Antibody Fv mutants against ribosomal protein L17

The target was 50S ribosomal protein L17 from Candidatus Sungbacteria.

Target sequence: MRHRKKGRKFGRERNIRRALMKSLAVSFFTKGRIETTEAKAKELRPFVERLISFGKNPTVAHRRIIAARVSPAITNAIIRMGEKMKSRNGGYTRVIKAGPRKSDSSQRAIIEAVE

Starting Fv, with its heavy chain (HC) and light chain (LC) each numbered sequentially: VH: EVQLVESGGGLIQPGGSLRLSCAASGLTSRSSHESWVRQAPGKGLEWVSVIRRGFGPYYADSVKGRFTISRDNSKNTLYLQMNSLRAEDTAVYYCARNGLHSQSWGQGTLVTVSS VL: DIQMTQSPSSLSASVGDRVTITCQASQDVYHHVNWYQQKPGKAPKLLIYDASNLHTGVPSRFSGSGSGTDFTFTISSLQPEDIATYYCQQHLGGLSTFGQGTRLEIK

This is the structural model for those sequences.
Amino acid sequence: MRHRKKGRKFGRERNIRRALMKSLAVSFFTKGRIETTEAKAKELRPFVERLISFGKNPTVAHRRIIAARVSPAITNAIIRMGEKMKSRNGGYTRVIKAGPRKSDSSQRAIIEAVE
Amino acid sequence: EVQLVESGGGLIQPGGSLRLSCAASGLTSRSSHESWVRQAPGKGLEWVSVIRRGFGPYYADSVKGRFTISRDNSKNTLYLQMNSLRAEDTAVYYCARNGLHSQSWGQGTLVTVSS
Amino acid sequence: DIQMTQSPSSLSASVGDRVTITCQASQDVYHHVNWYQQKPGKAPKLLIYDASNLHTGVPSRFSGSGSGTDFTFTISSLQPEDIATYYCQQHLGGLSTFGQGTRLEIK
């Protein structure tokens, strides 16, 4: 456990980050496009694209992986997106810079599915 | 500022077909998703179908196989093709359009399926 | 399908009262619940999106809270123009379900 010098705090921070990524992914698959910070959108992109890849070949094992990472309720939505994307080899999403938000000047981006 | 206008409703016999249209005007941004929602006389709201950016269409079980949602981006128009109509399809049909932070509804168009 | 159980089915209240309507989802829907107002002969109007966000132009007396399975809609001080039927909607994953509605009347 070489990276556990900050054990409980590191584990709590990792759990919070996992919950955030899960919630953002669920929002993406619910709405088709979402706005968030540029940093979060760039981090979210590989997470959601991996899920889409599992959805392209929806074996029982792949369904279980999707359900564990996001939720059972969203799994069929992800599988249907994987079916639509079946002929693609990656590049299922794009991140579009949206500039700073007026309220707090955070750099914003939109992550959306390609058509 | 976005305005949605449904058309194509009317009286039809069971087994017949109708195509509903939902024309959008005043658009200032791309939609995230667009949907059809119906309401039978004196009853509550029932979701019918959605088309989301980058996803294939989704349908309520009650209309799956009989109804088809589609979109003509050049005309900014959403369609609902309704085939094999049944008496229980009698309802006011609304279209709804979602942006990132906004939602617009049309006024509804009445479909009556009766012998 | 995810079921939305809305309570109560109807209620009467006086102007100025606090009104509370609840919805329970049959499974975790995160924050993906909307609240609508519908007046007779009109299209539904979005009041609250994603559990707690006030839609543009909606008066601040309307609010929503909750996540997961339990959701609450509140009118802090009932006004005469709030006579309507109110609906919750879950929309997780694009496959949507409405509650059965709550008819609100003024005493």

All structures and shifts in binding described here were predicted by computation, and none was measured.

1. The first mutant combined HC R30Y and HC Y58W. HC Arg30 had formed a salt bridge with target Glu112 and a backbone hydrogen bond to target Arg33. HC Tyr58 had hydrogen-bonded to the target backbone at Asn76 and Ala77 and rested against Ala77 and Arg80. The predicted effect on binding, judged against the starting design, was neutral, so the start remained the incumbent. HC Tyr30 lay against target Arg33, and HC Trp58 against target Asn76, Ala77 and Arg80. Aromatic packing may have offset the lost polar bonds.

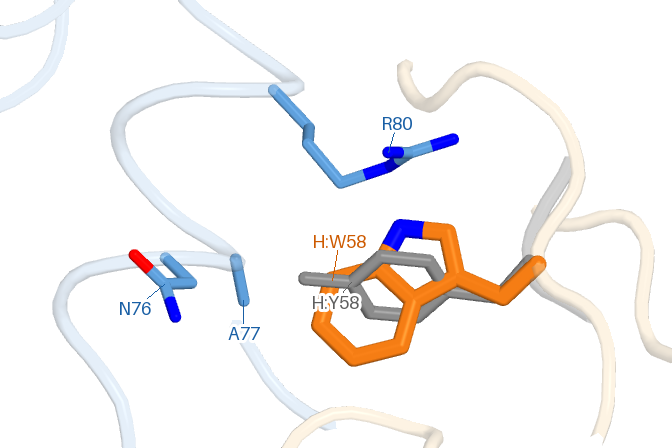
HC Y58W beside target Asn76, Ala77 and Arg80, with the old side chain gray, the new one orange and target residues blue. Here and below, any dashes link polar atoms that lie close in one sampled model; the text goes by what most predictions agree on, which may be fewer bonds.

2. HC F55L replaced a CDR-H2 ring that had touched target Phe29, Gly32 and Met81. Taken alone, this mutant was predicted to bind about as tightly as the incumbent, and it was not kept. Of those partners, leucine retained only Met81, which suggested that a smaller hydrophobic contact could suffice.

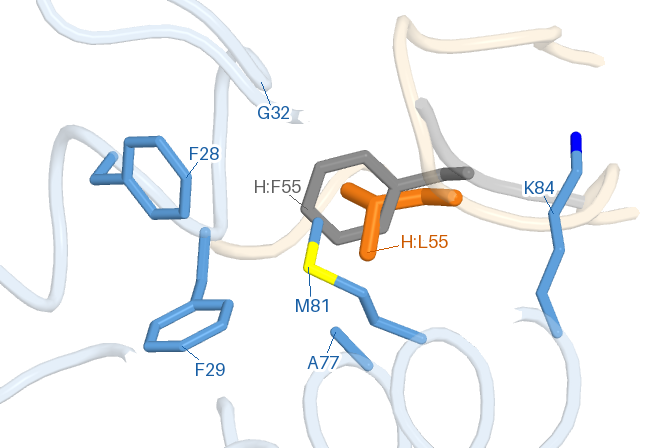
HC F55L among target Phe29, Gly32, Ala77 and Met81.

3. HC R30W and LC D50Q replaced the salt-bridge partners of target Glu112 and Lys31, respectively. In the prediction, this mutant looked like a step backward. The tryptophan found no stable contact, and the glutamine only grazed target Lys31. Giving up both charge pairs without new packing was the likely cost, although their shares could not be separated.

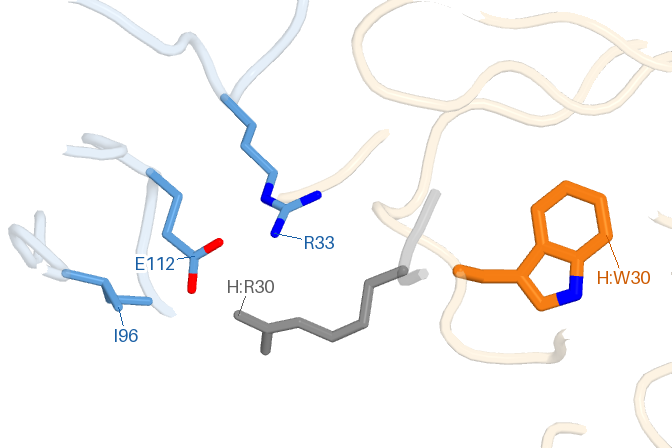
HC R30W near target Arg33, Ile96 and Glu112.

4. HC H33V was paired with LC G93S. HC His33 had only brushed target Lys31, while the backbone of LC Gly93 had hydrogen-bonded to target Thr30. The computed effect on binding was a reduction. LC Ser93 bonded to the backbone of target Ala73 instead, and HC Val33 made no lasting contact. Elsewhere, HC Arg52 lost its bond to the backbone of target Phe29, so the pair may have disturbed the wider fit.

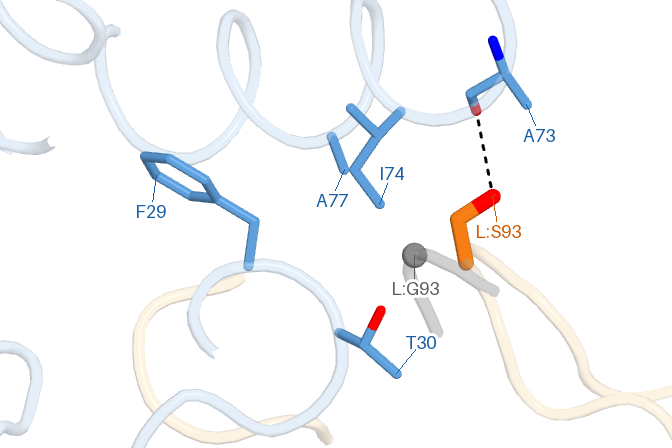
LC G93S beside target Phe29, Thr30 and Ala73.

5. HC S32N came with LC Y30D. HC Ser32 had rested on target Arg33, and LC Tyr30 had lain against target Val26 and Ser71 while hydrogen-bonding to the backbone of target Val70. This mutant was predicted to bind far less tightly than the incumbent. The Fv adopted a different pose, with LC Asp30 hydrogen-bonded to target Thr36 and salt-bridged to target Lys40 and Arg108. HC Asn32 hardly reached target Lys31. A small charged group probably suited the surface around target Val26 poorly, though neither change was tested alone.

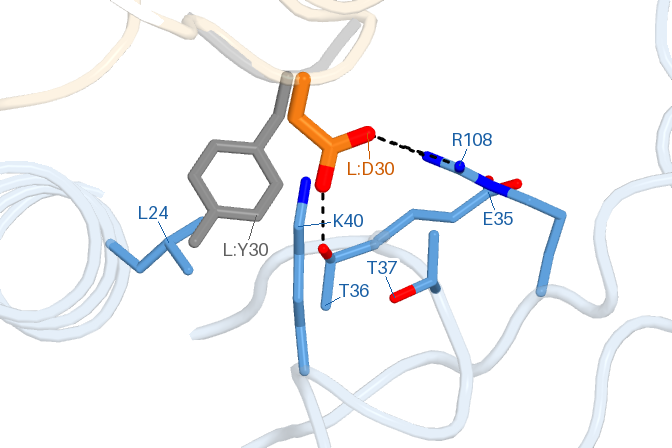
LC Y30D with target Thr36, Lys40 and Arg108, the old binder laid onto the new pose.

6. HC E34M changed a CDR-H1 residue that had no stable contact with the target. As modelled, the mutant looked like an improvement, and it became the incumbent. Methionine made no stable contact either, and HC Ser32 and HC Arg53 lost some packing, although the latter no longer sat near the like charge of target Arg33. The contacts did not clearly explain the gain, and an indirect effect on loop support was one possibility.

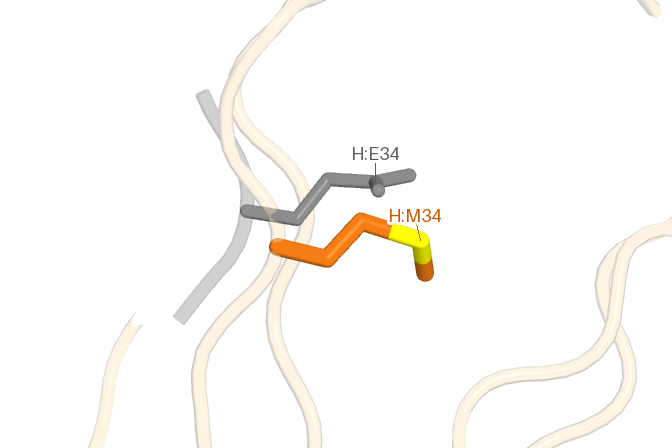
HC E34M, with no target residue close enough to be drawn.

7. LC D50N and LC G94L were made on the HC Met34 background. LC Asp50 had paired with target Lys31, and LC Gly94 had skimmed target Thr30. The predicted effect, judged against the incumbent, was a large reduction in binding. Asparagine lost the salt bridge. Leucine reached target Asn76, Ala77 and Arg80, but LC His32 came away from target Thr30 and LC Leu92 from target Ile74. Both the missing charge and crowding in CDR-L3 could have contributed.

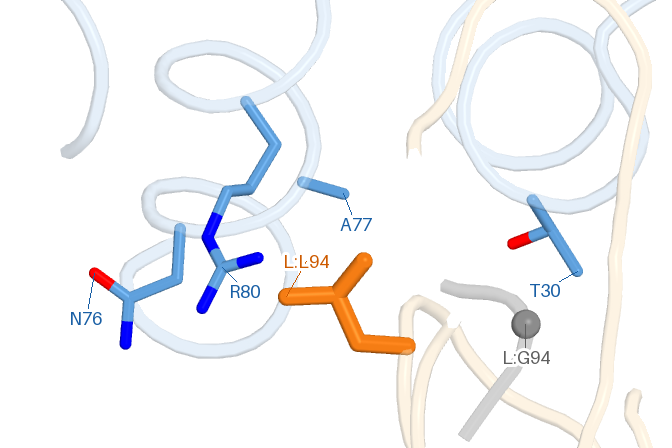
LC G94L beside target Thr30, Asn76, Ala77 and Arg80.

8. LC D50S again replaced the partner of target Lys31, while LC L92G removed a side chain that had sat against target Ala73 and Ile74. The mutant was expected to bind much more weakly than the incumbent. No reliable pose emerged, so new contacts could not be read. Losing a salt bridge and a hydrophobic contact together plausibly left the light chain too little grip.

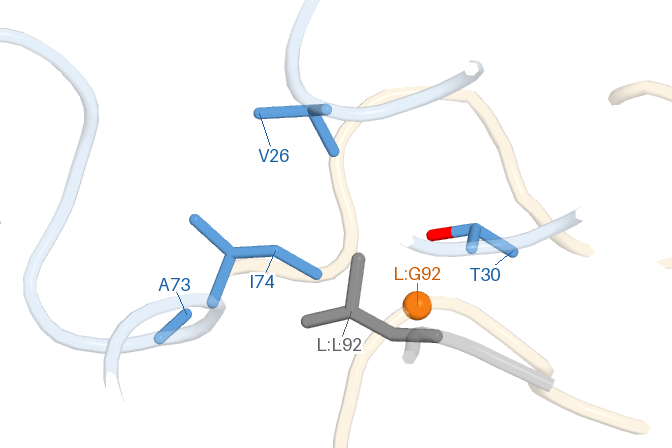
LC L92G laid onto the earlier design's pose, with target Val26, Thr30, Ala73 and Ile74.

9. LC G94Y was a single change at the glycine that lightly touched target Thr30. In the model, it looked like a large step backward. The Fv could not be placed with confidence. Together with the earlier leucine mutant, this suggested that the position needed the small size or backbone freedom of glycine.

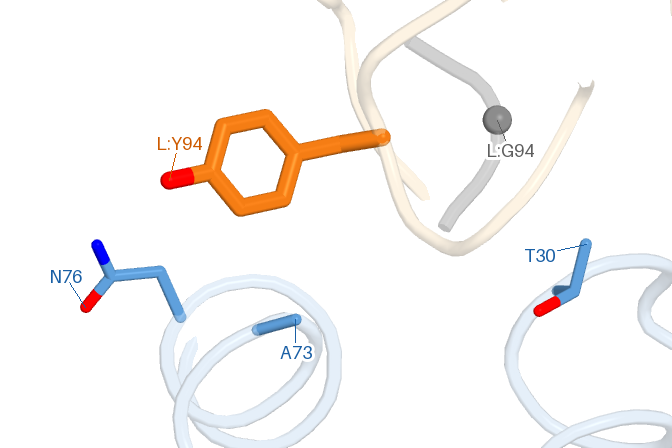
LC G94Y near target Thr30, Ala73 and Asn76.

10. HC G56E replaced a CDR-H2 glycine that had just reached target Lys84. Its computed effect on binding was neutral, and the incumbent stayed. HC Glu56 made a backbone-to-backbone hydrogen bond with target Arg80 but no salt bridge, so the added charge apparently offered little.

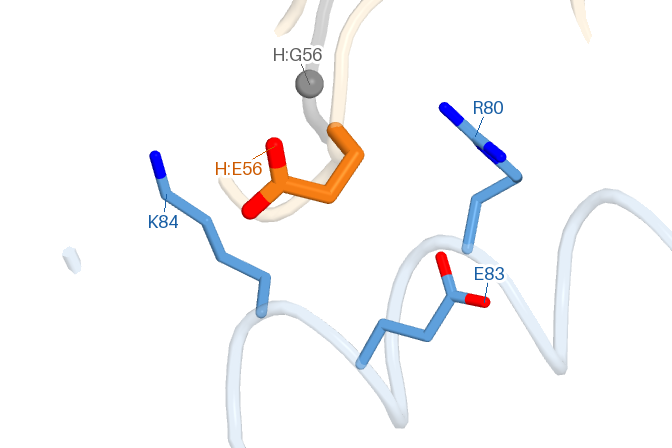
HC G56E beside target Arg80, Glu83 and Lys84.

11. HC F55S replaced the ring that, in this incumbent, leaned on target Met81. Taken alone, the change was predicted to weaken binding greatly. The mutant had no dependable pose. Since leucine had been tolerated here, the likely requirement was hydrophobic bulk, aromatic or not, which a small polar serine could not supply.

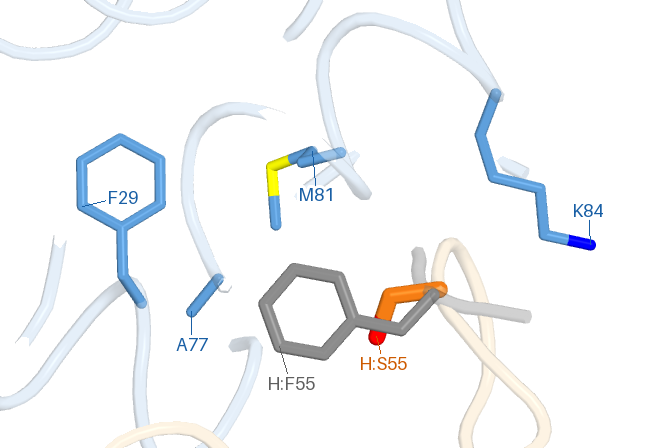
HC F55S laid onto the earlier design's pose, with target Phe29, Ala77, Met81 and Lys84.

12. HC S32W enlarged a residue that by now only grazed target Arg33. In the prediction it looked like a wash, and it was not carried forward. Tryptophan found no lasting partner, so its extra surface probably went unused. HC Arg53 gained packing against target Glu112 and Ala113 without evident benefit.

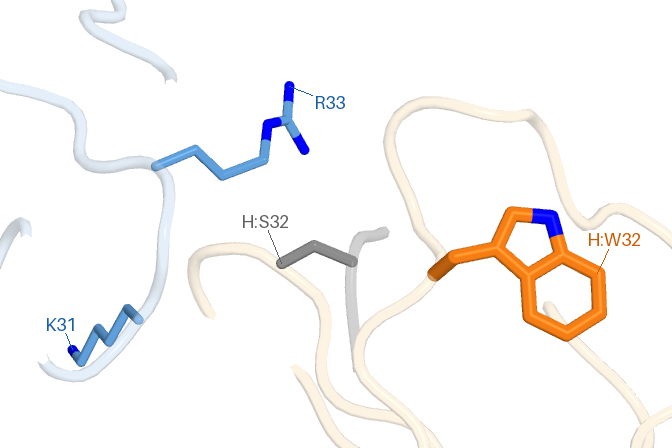
HC S32W near target Lys31 and Arg33.

13. HC G56L was combined with LC L92I. HC Gly56 had brushed target Lys84, and LC Leu92 had rested against target Ala73 and Ile74. The predicted effect on binding was an improvement, and both changes joined HC E34M in the incumbent. HC Leu56 lay along target Arg80, Glu83 and Lys84, while LC Ile92 touched target Val26 and Ala73. HC Arg53 also gained contacts with target Glu112 and Ala113, as it had in neutral mutants. Long charged side chains have nonpolar stems, which leucine may have covered better than glutamate did. The branched isoleucine may also have fitted better, and neither change could be credited alone.

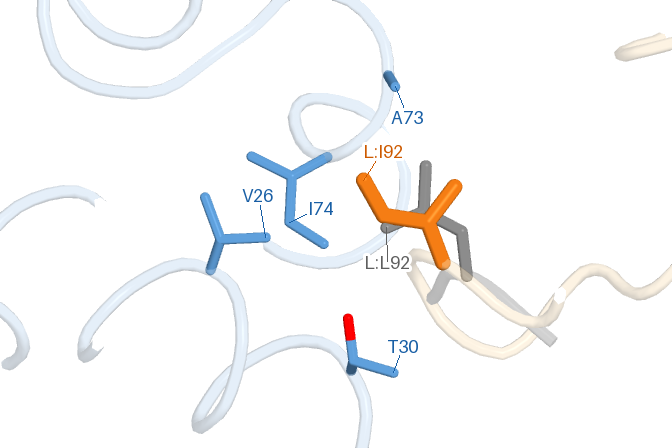
LC L92I among target Val26, Thr30, Ala73 and Ile74.

14. LC S52T altered a CDR-L2 residue with no persistent target contact. The mutant was expected to bind as tightly as the incumbent, which was retained. Threonine likewise stayed off the target, probably explaining the indifference. Added contacts from HC Leu56 to target Arg80 and from HC Tyr58 to target Asn76 made no evident difference.

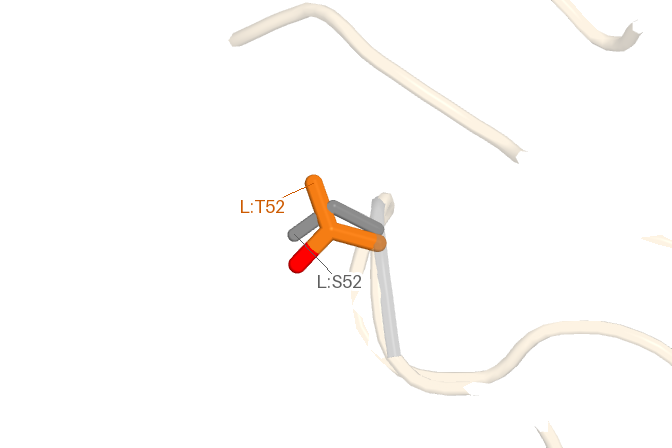
LC S52T, with no target residue near enough to be shown.

15. HC R30G was paired with LC H32F. HC Arg30 no longer held a stable contact in the incumbent, whereas LC His32 hydrogen-bonded to target Ser27 and nestled against it and target Thr30. As computed, the mutant looked like a large step backward. Its pose was too uncertain to interpret. A phenyl ring could not have supplied the histidine's hydrogen bond, but glycine might also have loosened CDR-H1.

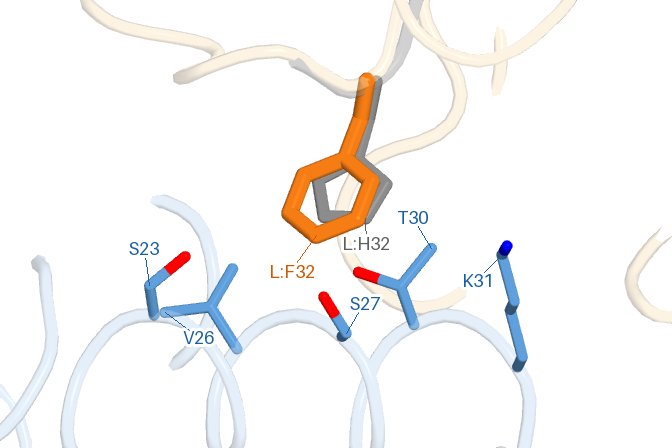
LC H32F laid onto the earlier design's pose, with target Val26, Ser27, Thr30 and Lys31.

16. LC H32N and LC D50V replaced the histidine at target Ser27 and Thr30 and the aspartate paired with target Lys31. The predicted effect, judged against the incumbent, was a large reduction in binding. No trustworthy pose was found. Valine could not form a salt bridge, and asparagine may have lacked the reach and flat ring of histidine.

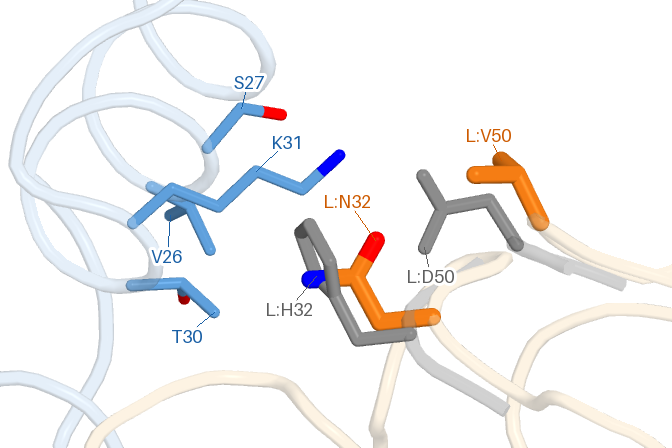
LC H32N and LC D50V laid onto the earlier design's pose, with target Val26, Ser27, Thr30 and Lys31.

The best design overall was mutant 13, carrying HC E34M, HC G56L and LC L92I. It was predicted to bind far better than the start, with a confidently modelled interface.

Final sequence: VH: EVQLVESGGGLIQPGGSLRLSCAASGLTSRSSHMSWVRQAPGKGLEWVSVIRRGFLPYYADSVKGRFTISRDNSKNTLYLQMNSLRAEDTAVYYCARNGLHSQSWGQGTLVTVSS VL: DIQMTQSPSSLSASVGDRVTITCQASQDVYHHVNWYQQKPGKAPKLLIYDASNLHTGVPSRFSGSGSGTDFTFTISSLQPEDIATYYCQQHIGGLSTFGQGTRLEIK

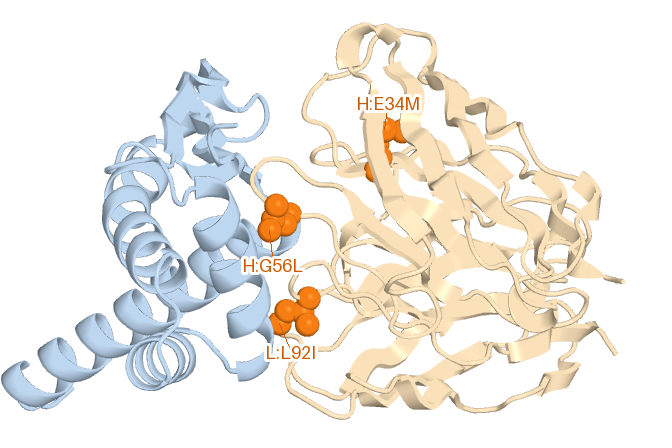
The whole final complex, with the target pale blue, the binder pale orange and side chains that differ from the start as orange spheres.

On the heavy chain, the predictions favored hydrophobic bulk at HC 55 against target Met81, where phenylalanine or leucine served. They also favored methionine over glutamate at HC 34, away from direct contact. Leucine at HC 56, along target Arg80, Glu83 and Lys84, was favored jointly with isoleucine at LC 92, against target Val26 and Ala73. HC Tyr58 bonded to the target backbone at Asn76 and Ala77. HC Arg53 paired with target Glu112 and Glu115, and HC Leu100 covered target Arg33, Ile34 and Ile110, although neither was varied.

On the light chain, the predictions favored keeping LC Tyr30 against target Val26, LC His32 bonded to target Ser27, the negative charge of LC Asp50 at target Lys31, and glycines at LC 93 and 94. Every mutant that replaced one of these fared worse, but only LC 94 was changed alone. The clearest things to avoid were a bulky residue at LC 94 and a small polar one at HC 55.